The binder covers a patch of its target, an IPExxxVDY family protein, where a helix carrying two tyrosines lies beside a loop rich in charged and polar side chains. The helix offers rings to pack against, while the loop offers partners for salt bridges and hydrogen bonds. The binder, a 67-residue miniprotein, meets this surface with two helices.

Target sequence: MPIYEVNINDFSNDDYTLIGIHTTLNDYRLAYLLNKHLQVNFRRANYDLDFFQKNIESSYIVYEYTNTKLDQDWFLISNVFKYTLETESISLFGQSDSTSFLIPEKKKVDFFLKIEGGFDYDFIVKLIEKINQIQQIITSYEIEVNSLKSKDFLIF

Starting binder sequence: NRPMTEREKRIAFLEGQLVILESKMKQYVKAGSDKAKEYQKLVEETYLEIAELFDEEEEEKEKEQQQ

Co-folded model of the target and the binder:
């Protein structure tokens, strides 16, 4: 009886690991500390994830690292973009500051760590434990990608 | 509102530089210019200097707490 008609191939074809990171660090400080503590080499990508929706341009920062030993590509991606609505008339108290999110259903996440290829669950568990030992990181955890409505924004 | 330290002033300056350098890097990537690689290197160097300044600040605070 196949009540388990879960399509395993869907995980294999589009599978990546997604880790949410909560921190007050700026992107460049986070990348530096991850490089230092995880012995990896995130570098600033020469692109951002750019979107234009509802007349608002948003842009999310990306760092890249290729782990050739495990055949993985890592991406550190900001979830938060802050902007000022300068096209509006300035009120008595000035400009309006606003925030957009790459994944709006995860507003508490400051950065995503996306890992493509070379899946190894034990490696991921140990990686999250290492990240959580970094003093300046509040917490990190794995995010179930299939539960996200906005997951297509993470395919780039 | 206290005056900024010299380290804080340098960080603020480098953060402003980073915004400009990233903008130029993306512009040159779209243009297909060889300058994109030069600006990407400058971006990387700038973020490393900022991070090192923060690490120095933390080290100084730790030494001051140890008497």
């Amino acid at each position: 009886m196949p009540i388990y008609e879960v399509n395993i191939n869907d995980f294999s074809n589009d599978d990546y690991t997604l880790i949410g990171i909560h921190t007050t660090l700026n992107d460049y400080r986070l990348a530096y500390l991850l490089n230092k503590h995880l012995q990896v080499n995130f570098r600033r990508a020469n692109y951002d994830l750019d979107f234009f929706q509802k007349n608002i341009e948003s842009s999310y920062i990306v760092y890249e690292y290729t782990n050739t030993k495990l055949d993985q590509d890592w991406f550190l991606i900001s979830n938060v973009f802050k902007y000022t609505l300068e096209t509006e008339s300035i009120s008595l108290f000035g400009q309006s500051d606003s925030t957009s999110f790459l994944i709006p259903e995860k507003k508490k996440v400051d950065f995503f760590l996306k890992i493509e290829g070379g899946f190894d669950y034990d490696f991921i568990v140990k990686l999250i434990e290492k990240i959580n030992q970094i003093q300046q990181i509040i917490t990190s955890y794995e995010i179930e990608v299939n539960s996200l409505k906005s997951k297509d924004f993470l395919i780039f | 509102n206290r005056p900024m330290t010299e380290r804080e002033k340098r960080i603020a300056f480098l953060e402003g530089q980073l915004v400009i350098l990233e903008s130029k890097m993306k512009q040159y990537v779209k243009a297909g210019s060889d300058k994109a690689k030069e600006y990407q290197k400058l971006v990387e160097e700038t973020y490393l200097e900022i991070a090192e300044l923060f690490d120095e600040e933390e080290e100084e605070k730790e030494k001051e707490q140890q008497q």

All structures and binding outcomes here are computed predictions, not laboratory measurements.

At the start, the binder's first helix places E15 against target Y28 and pairs E22 and K26 with target R44 and D48. Its second helix lays Y47, I50, A51 and F54 along target Y28, R29 and Y32. Each trial alters the best design so far, and substitution positions always refer to the binder.

## Trial 1: position 44

Here E to D at position 44 raises predicted binding greatly. Aspartate, one methylene shorter, keeps the salt bridge to target R43 but no longer lies against it. Elsewhere, binder E22 and K26 add packing against the target loop, while binder E58 loses its links to target R29 and Q136. The gain may come from this wider adjustment, since the local contact hardly explains it. D44 is carried forward.

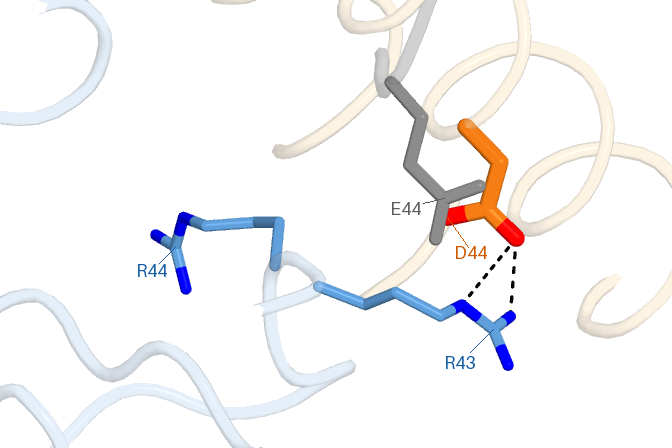
E to D at position 44, with the old side chain in gray, the new one in orange and target R43 and R44 in blue. These views use one predicted model apiece and draw its polar contacts as dashes; only those that persist from model to model count as bonds in the text.

## Trial 2: positions 26, 29 and 54

Together, K to D at position 26, V to K at position 29 and F to E at position 54 give a large predicted loss in affinity. The variant cannot be placed reliably, so only the old contacts offer clues. An acid replaces the lysine paired with target D48, and charges replace the nonpolar groups touching target N46 and the target helix. Any of these could hurt, and none is kept.

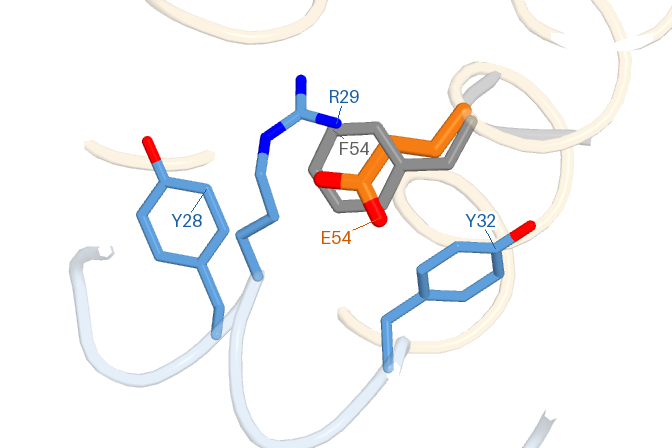
F to E at position 54, overlaid on the earlier design's pose beside target Y28, R29 and Y32.

## Trial 3: positions 26, 44 and 54

For K to R at position 26, D to E at position 44 and F to Y at position 54, computed affinity is sharply down. The salt bridges to target D48 and R43 both survive. However, binder F54 touches target Y28, R29 and Y32, whereas tyrosine reaches only R29. The added hydroxyl may fit poorly there, though the trial does not isolate it. The variant is discarded.

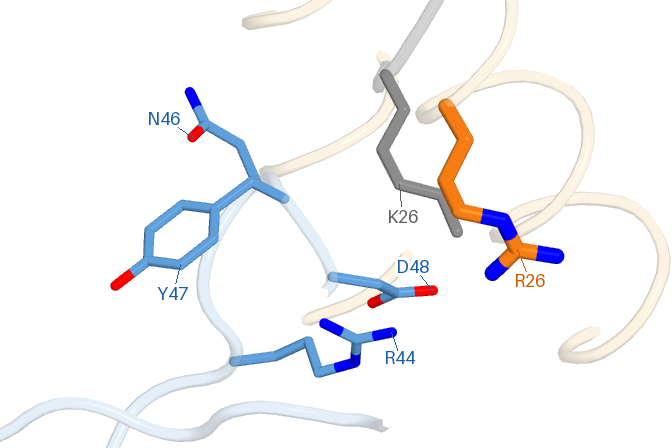
K to R at position 26, with target R44, N46, Y47 and D48.

## Trial 4: position 51

The binder receives A to L at position 51, and the predicted outcome is a steep decline in binding. Both side chains touch target Y32, but with leucine the distant binder K26 loses its salt bridge to target D48 and its contact with target Y47. Extra bulk against the ring may nudge the binder enough to disturb the far end of the interface. Alanine stays.

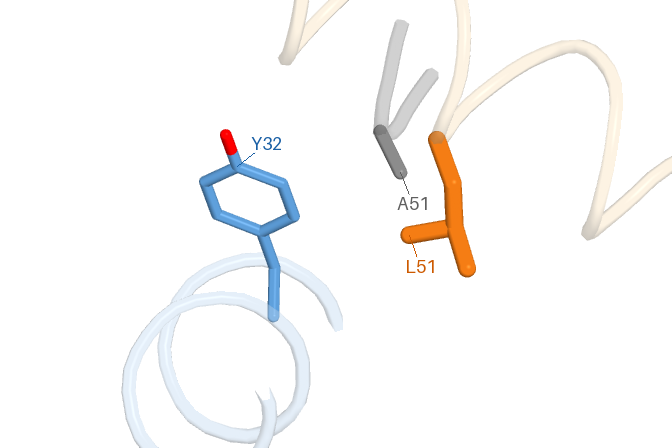
A to L at position 51, beside target Y32.

## Trial 5: position 44

When D to S at position 44 is introduced, the modelled complex is much weaker. Neutral serine trades the salt bridge with target R43 for packing against it and a hydrogen bond to the backbone of target R44. The binder also shifts, and its E15 and E22 stop packing against target Y28 and R44. The lost charge, the shift or both may be responsible. D44 stays.

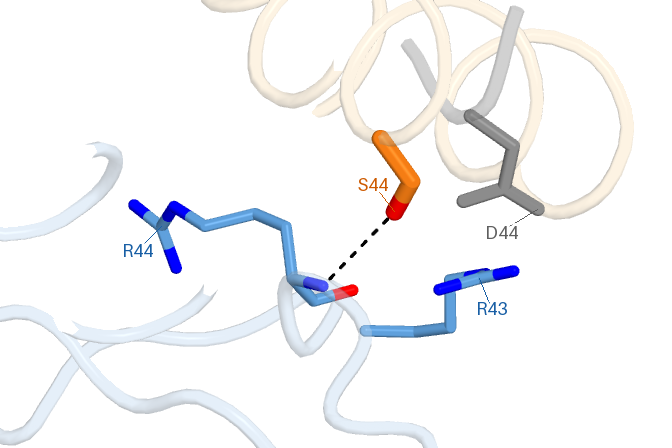
D to S at position 44, with target R43 and R44.

## Trial 6: positions 25, 47 and 54

With M to V at position 25, Y to W at position 47 and F to D at position 54, the binder is expected to grip far more loosely than the best design so far. No dependable bound structure emerges. Beforehand, binder M25 touches target N46, and binder Y47 and F54 both meet target Y28. Tryptophan may be too bulky, and aspartate offers little of a ring's packing surface, but the effects cannot be separated. All are dropped.

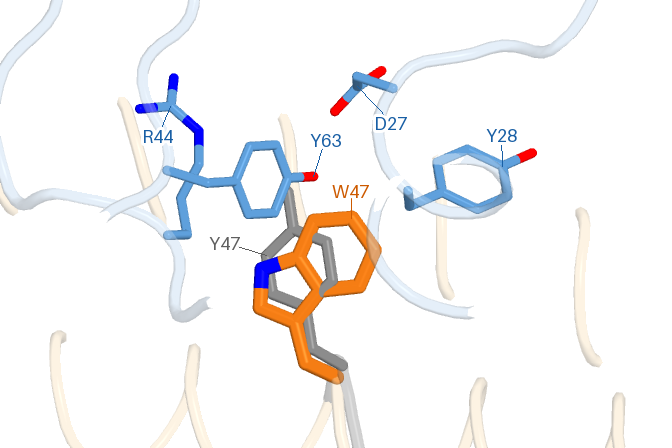
Y to W at position 47, overlaid on the earlier design's pose near target D27, Y28, R44 and Y63.

## Trial 7: positions 54, 55 and 58

Here F to I at position 54, D to N at position 55 and E to H at position 58 lower predicted binding greatly. Isoleucine touches the same target residues as phenylalanine, and asparagine keeps the hydrogen bond to target Y32. Histidine leans on that ring, giving up glutamate's salt bridge to target K36. Losing an aromatic face, or two negative charges beside a basic helix, could explain the drop. Nothing is carried forward.

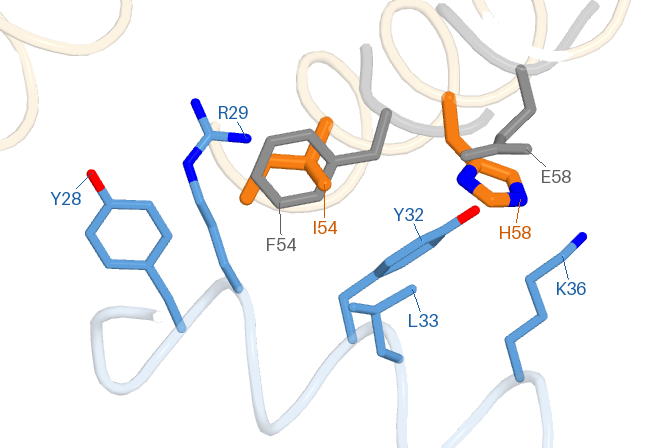
F to I at position 54 and E to H at position 58, with target Y28, R29, Y32, L33 and K36.

## Trial 8: position 47

The prediction for Y to F at position 47 is a large gain in affinity. Removing the hydroxyl costs a hydrogen bond to target Y63. The ring still touches target Y28 and Y63, and exchanges target R44 for A31 and R43. Binder L18 also reaches target Y28, although binder I50 leaves it and binder D44 loses its salt bridge.

A buried hydroxyl must shed its water, and one hydrogen bond does not always repay that cost. A plain ring probably settles better into this spot. F47 is carried forward.

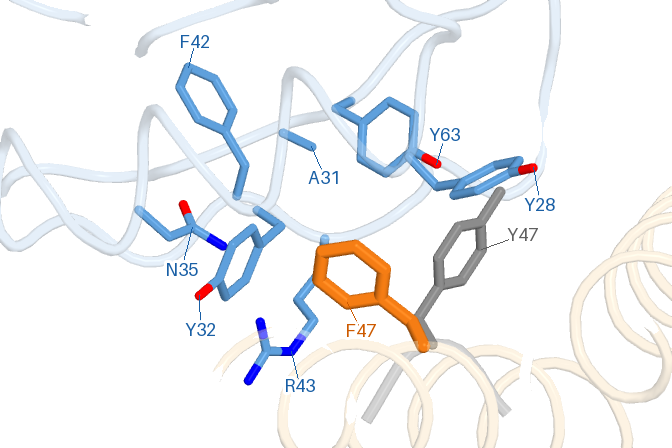
Y to F at position 47, among target Y28, A31, Y32, N35, F42, R43 and Y63.

## Trial 9: positions 29, 54 and 58

With V to N at position 29, F to E at position 54 and E to D at position 58, computed affinity is far down. Binder N29 gains hydrogen bonds to target N46, while position 58 goes from glancing contacts to no lasting ones. Binder E54 pairs with target R29, but binder E57 loses that same partner, and the phenylalanine's packing against target Y28 and Y32 disappears. The new polar contacts probably cannot replace the ring. The variant is set aside.

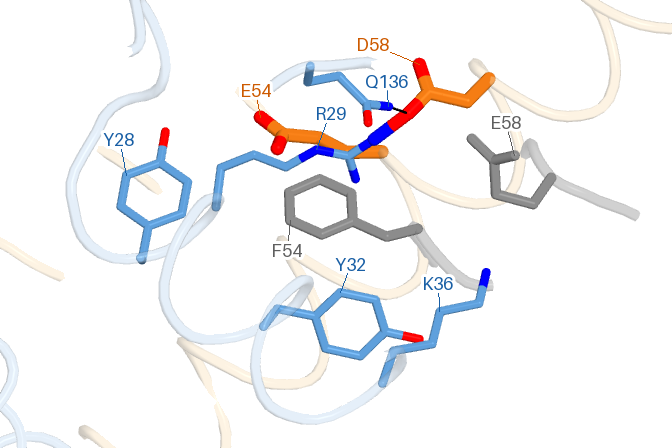
F to E at position 54 and E to D at position 58, with target Y28, R29, Y32, K36 and Q136.

## Trial 10: position 45

The substitution is E to D at position 45, and predicted binding is essentially unchanged. Neither side chain holds a contact with the target, and the charge is the same, so the interface probably has little to respond to. E45 stays.

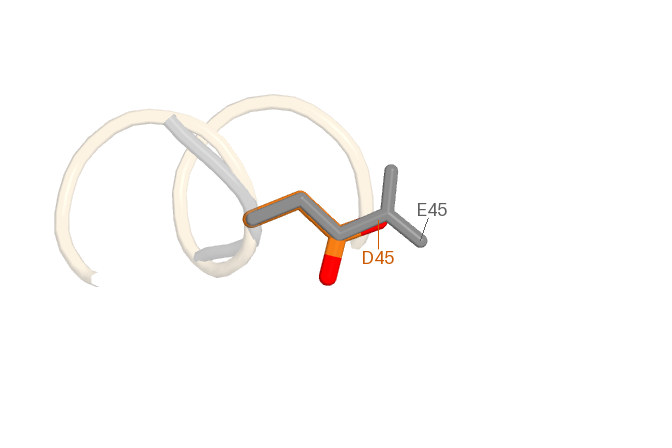
E to D at position 45, with no target residue near enough to draw.

## Trial 11: positions 22, 50 and 57

When E to D at position 22, I to L at position 50 and E to Q at position 57 are introduced, the modelled complex is tighter. Binder D22 keeps the salt bridge to target R44 without packing against it, and avoids glutamate's closeness to the like-charged target D27. Binder L50 reaches target Y28, which isoleucine no longer does. Binder Q57 releases target R29, which now pairs with binder E15. Less repulsion and better packing are both plausible, but no single substitution can take the credit. All three are carried forward.

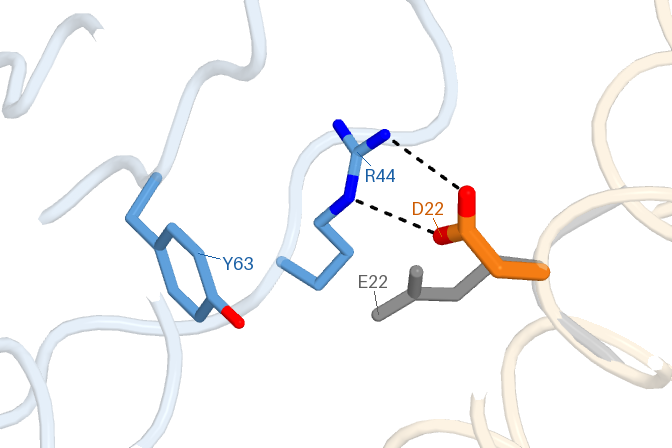
E to D at position 22, with target R44 and Y63.

## Trial 12: positions 15, 43 and 54

Once E to L at position 15, V to A at position 43 and F to L at position 54 are made, the expected grip is much looser. Binder L15 still touches target Y28, but cannot hydrogen-bond to it or pair with target R29. Alanine falls short of target R44, which valine reaches, and binder L54 retains only target Y32. Each substitution thins the interface, so the cost may be shared. None is kept.

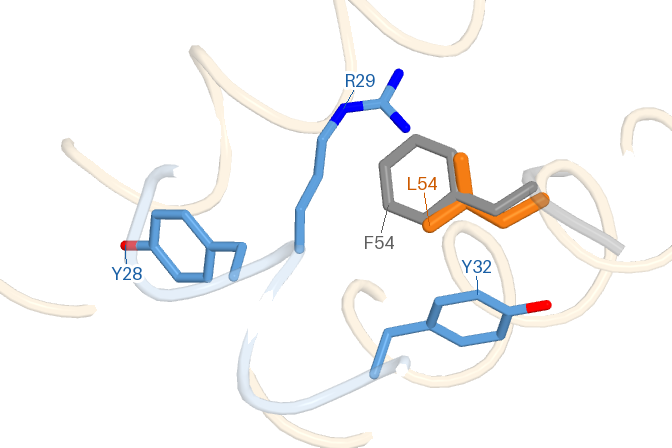
F to L at position 54, with target Y28, R29 and Y32.

## Trial 13: position 44

Here D to E at position 44 keeps predicted binding about steady. Aspartate now only grazes target R43 and R44, and glutamate restores packing and a salt bridge with R43. Meanwhile, binder Q40 loses its hydrogen bond to the backbone of target R44. Undoing the first trial thus has little effect, which suggests that a substitution's value depends on the surrounding design. D44 stays.

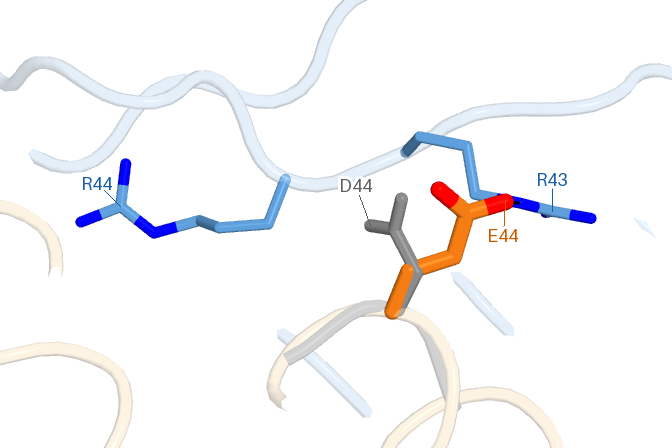
D to E at position 44, beside target R43 and R44.

## Trial 14: position 51

For A to S at position 51, the prediction is no real difference in affinity. Serine rests against target Y32 as alanine does, and other contacts hold. Alongside the leucine result, this suggests that small size matters more here than polarity. A51 remains.

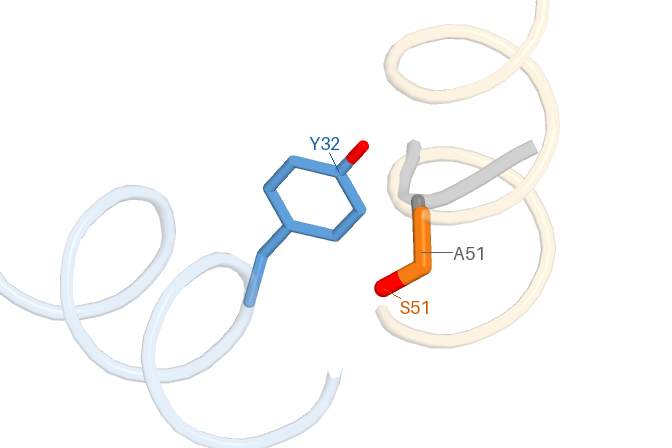
A to S at position 51, beside target Y32.

## Trial 15: position 55

After D to N at position 55, computed affinity is roughly flat. Asparagine keeps the packing and backbone hydrogen bond with target Y32, though another hydrogen bond to it goes. The salt bridge with target K36 becomes a hydrogen bond, so a neutral polar group appears sufficient. D55 remains.

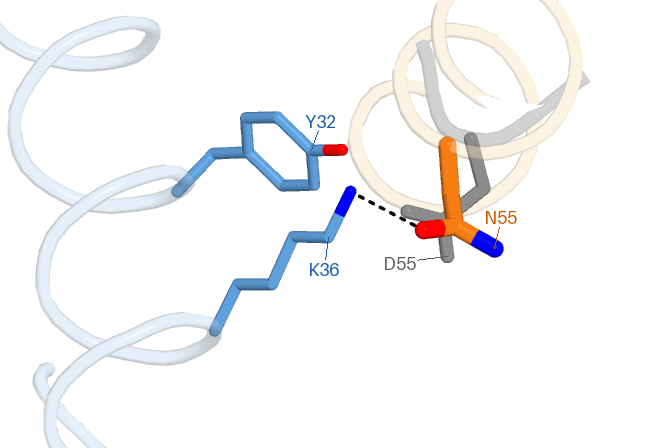
D to N at position 55, with target Y32 and K36.

## Trial 16: position 18

The binder receives L to Q at position 18, with no appreciable change in predicted binding. Both residues lie against target Y28. Glutamine's methylene groups probably supply enough of the surface that leucine offers. L18 stays.

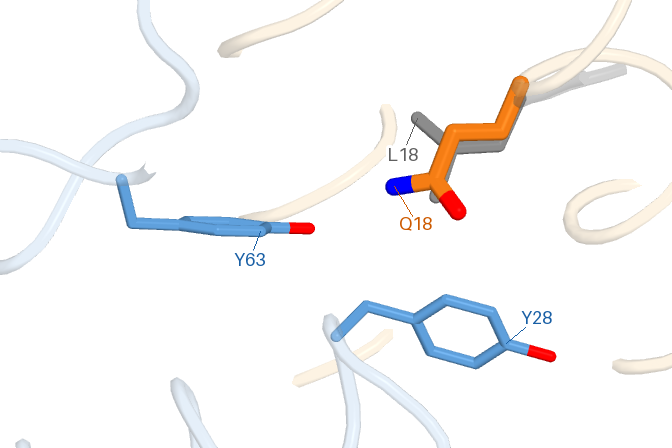
L to Q at position 18, with target Y28 and Y63.

## Trial 17: position 22

When D to T at position 22 is introduced, the modelled complex is about as tight as before. Threonine replaces the salt bridge to target R44 with packing, and binder L50 slips off target Y28. Neither lost contact seems essential, unless the new packing compensates. D22 is retained.

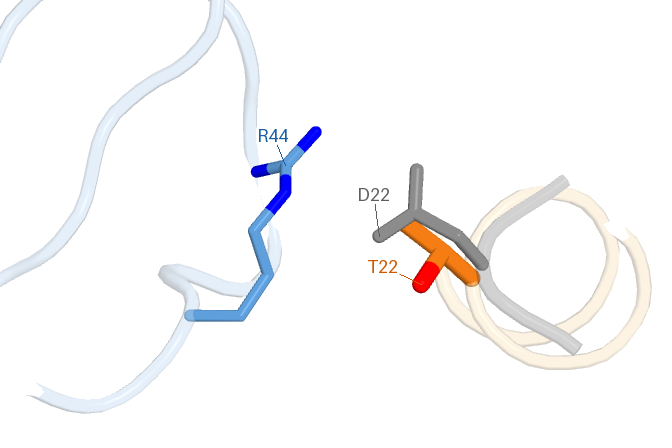
D to T at position 22, beside target R44.

## Trial 18: position 26

Once K to Q at position 26 is made, the binder is expected to grip about as tightly as the best design so far. Glutamine gives up the salt bridge to target D48, but also removes a positive charge near target R44. It touches target Y47 and D48 and hydrogen-bonds to the backbone of target A45. These gains and losses plausibly cancel, and K26 stays.

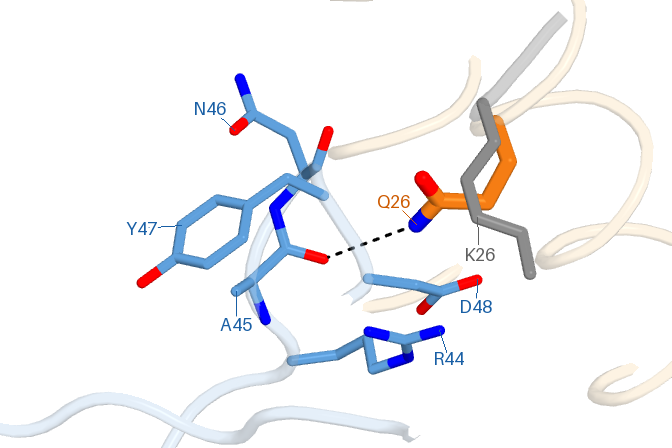
K to Q at position 26, with target R44, A45, N46, Y47 and D48.

## The resulting design

The best design overall comes from trial 11 and is predicted to bind far better than the start. It carries E to D at positions 22 and 44, Y to F at position 47, I to L at position 50 and E to Q at position 57.

Final binder sequence: NRPMTEREKRIAFLEGQLVILDSKMKQYVKAGSDKAKEYQKLVDETFLELAELFDEQEEEKEKEQQQ

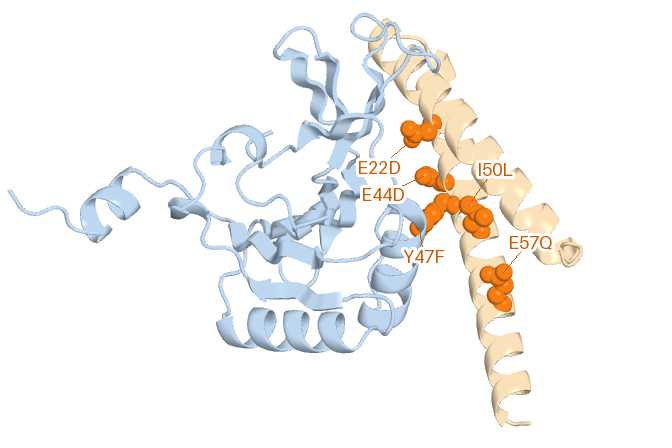
The whole final complex, with the target in pale blue, the binder in pale orange and side chains that differ from the start as orange spheres.

## What this target wants

The predictions favor plain aromatic rings against the target helix. Binder F47, which finishes against target Y28, A31 and Y32, is clearly preferred to tyrosine. Binder F54 covers target Y28, R29 and Y32, and every variant replacing it fares much worse, though always with other substitutions present. Between these rings, position 51 suits a small residue, either alanine or serine.

Around this core, the favored design pairs binder E15, D22, K26, K30 and D55 with target R29, R44, D48, D50 and K36, respectively. Binder M25, V29 and V43 rest on the loop, and binder L18 and L50 on target Y28. This rim is partly forgiving, since Q18, T22, Q26 and N55 are each tolerated singly in the binder. Position 44 does best with an acid, of either length in the final design.

The predictions argue against bulk at position 51, a hydroxyl on the ring at position 47, serine at position 44 and combinations that give up F54, even when they add hydrogen bonds or salt bridges.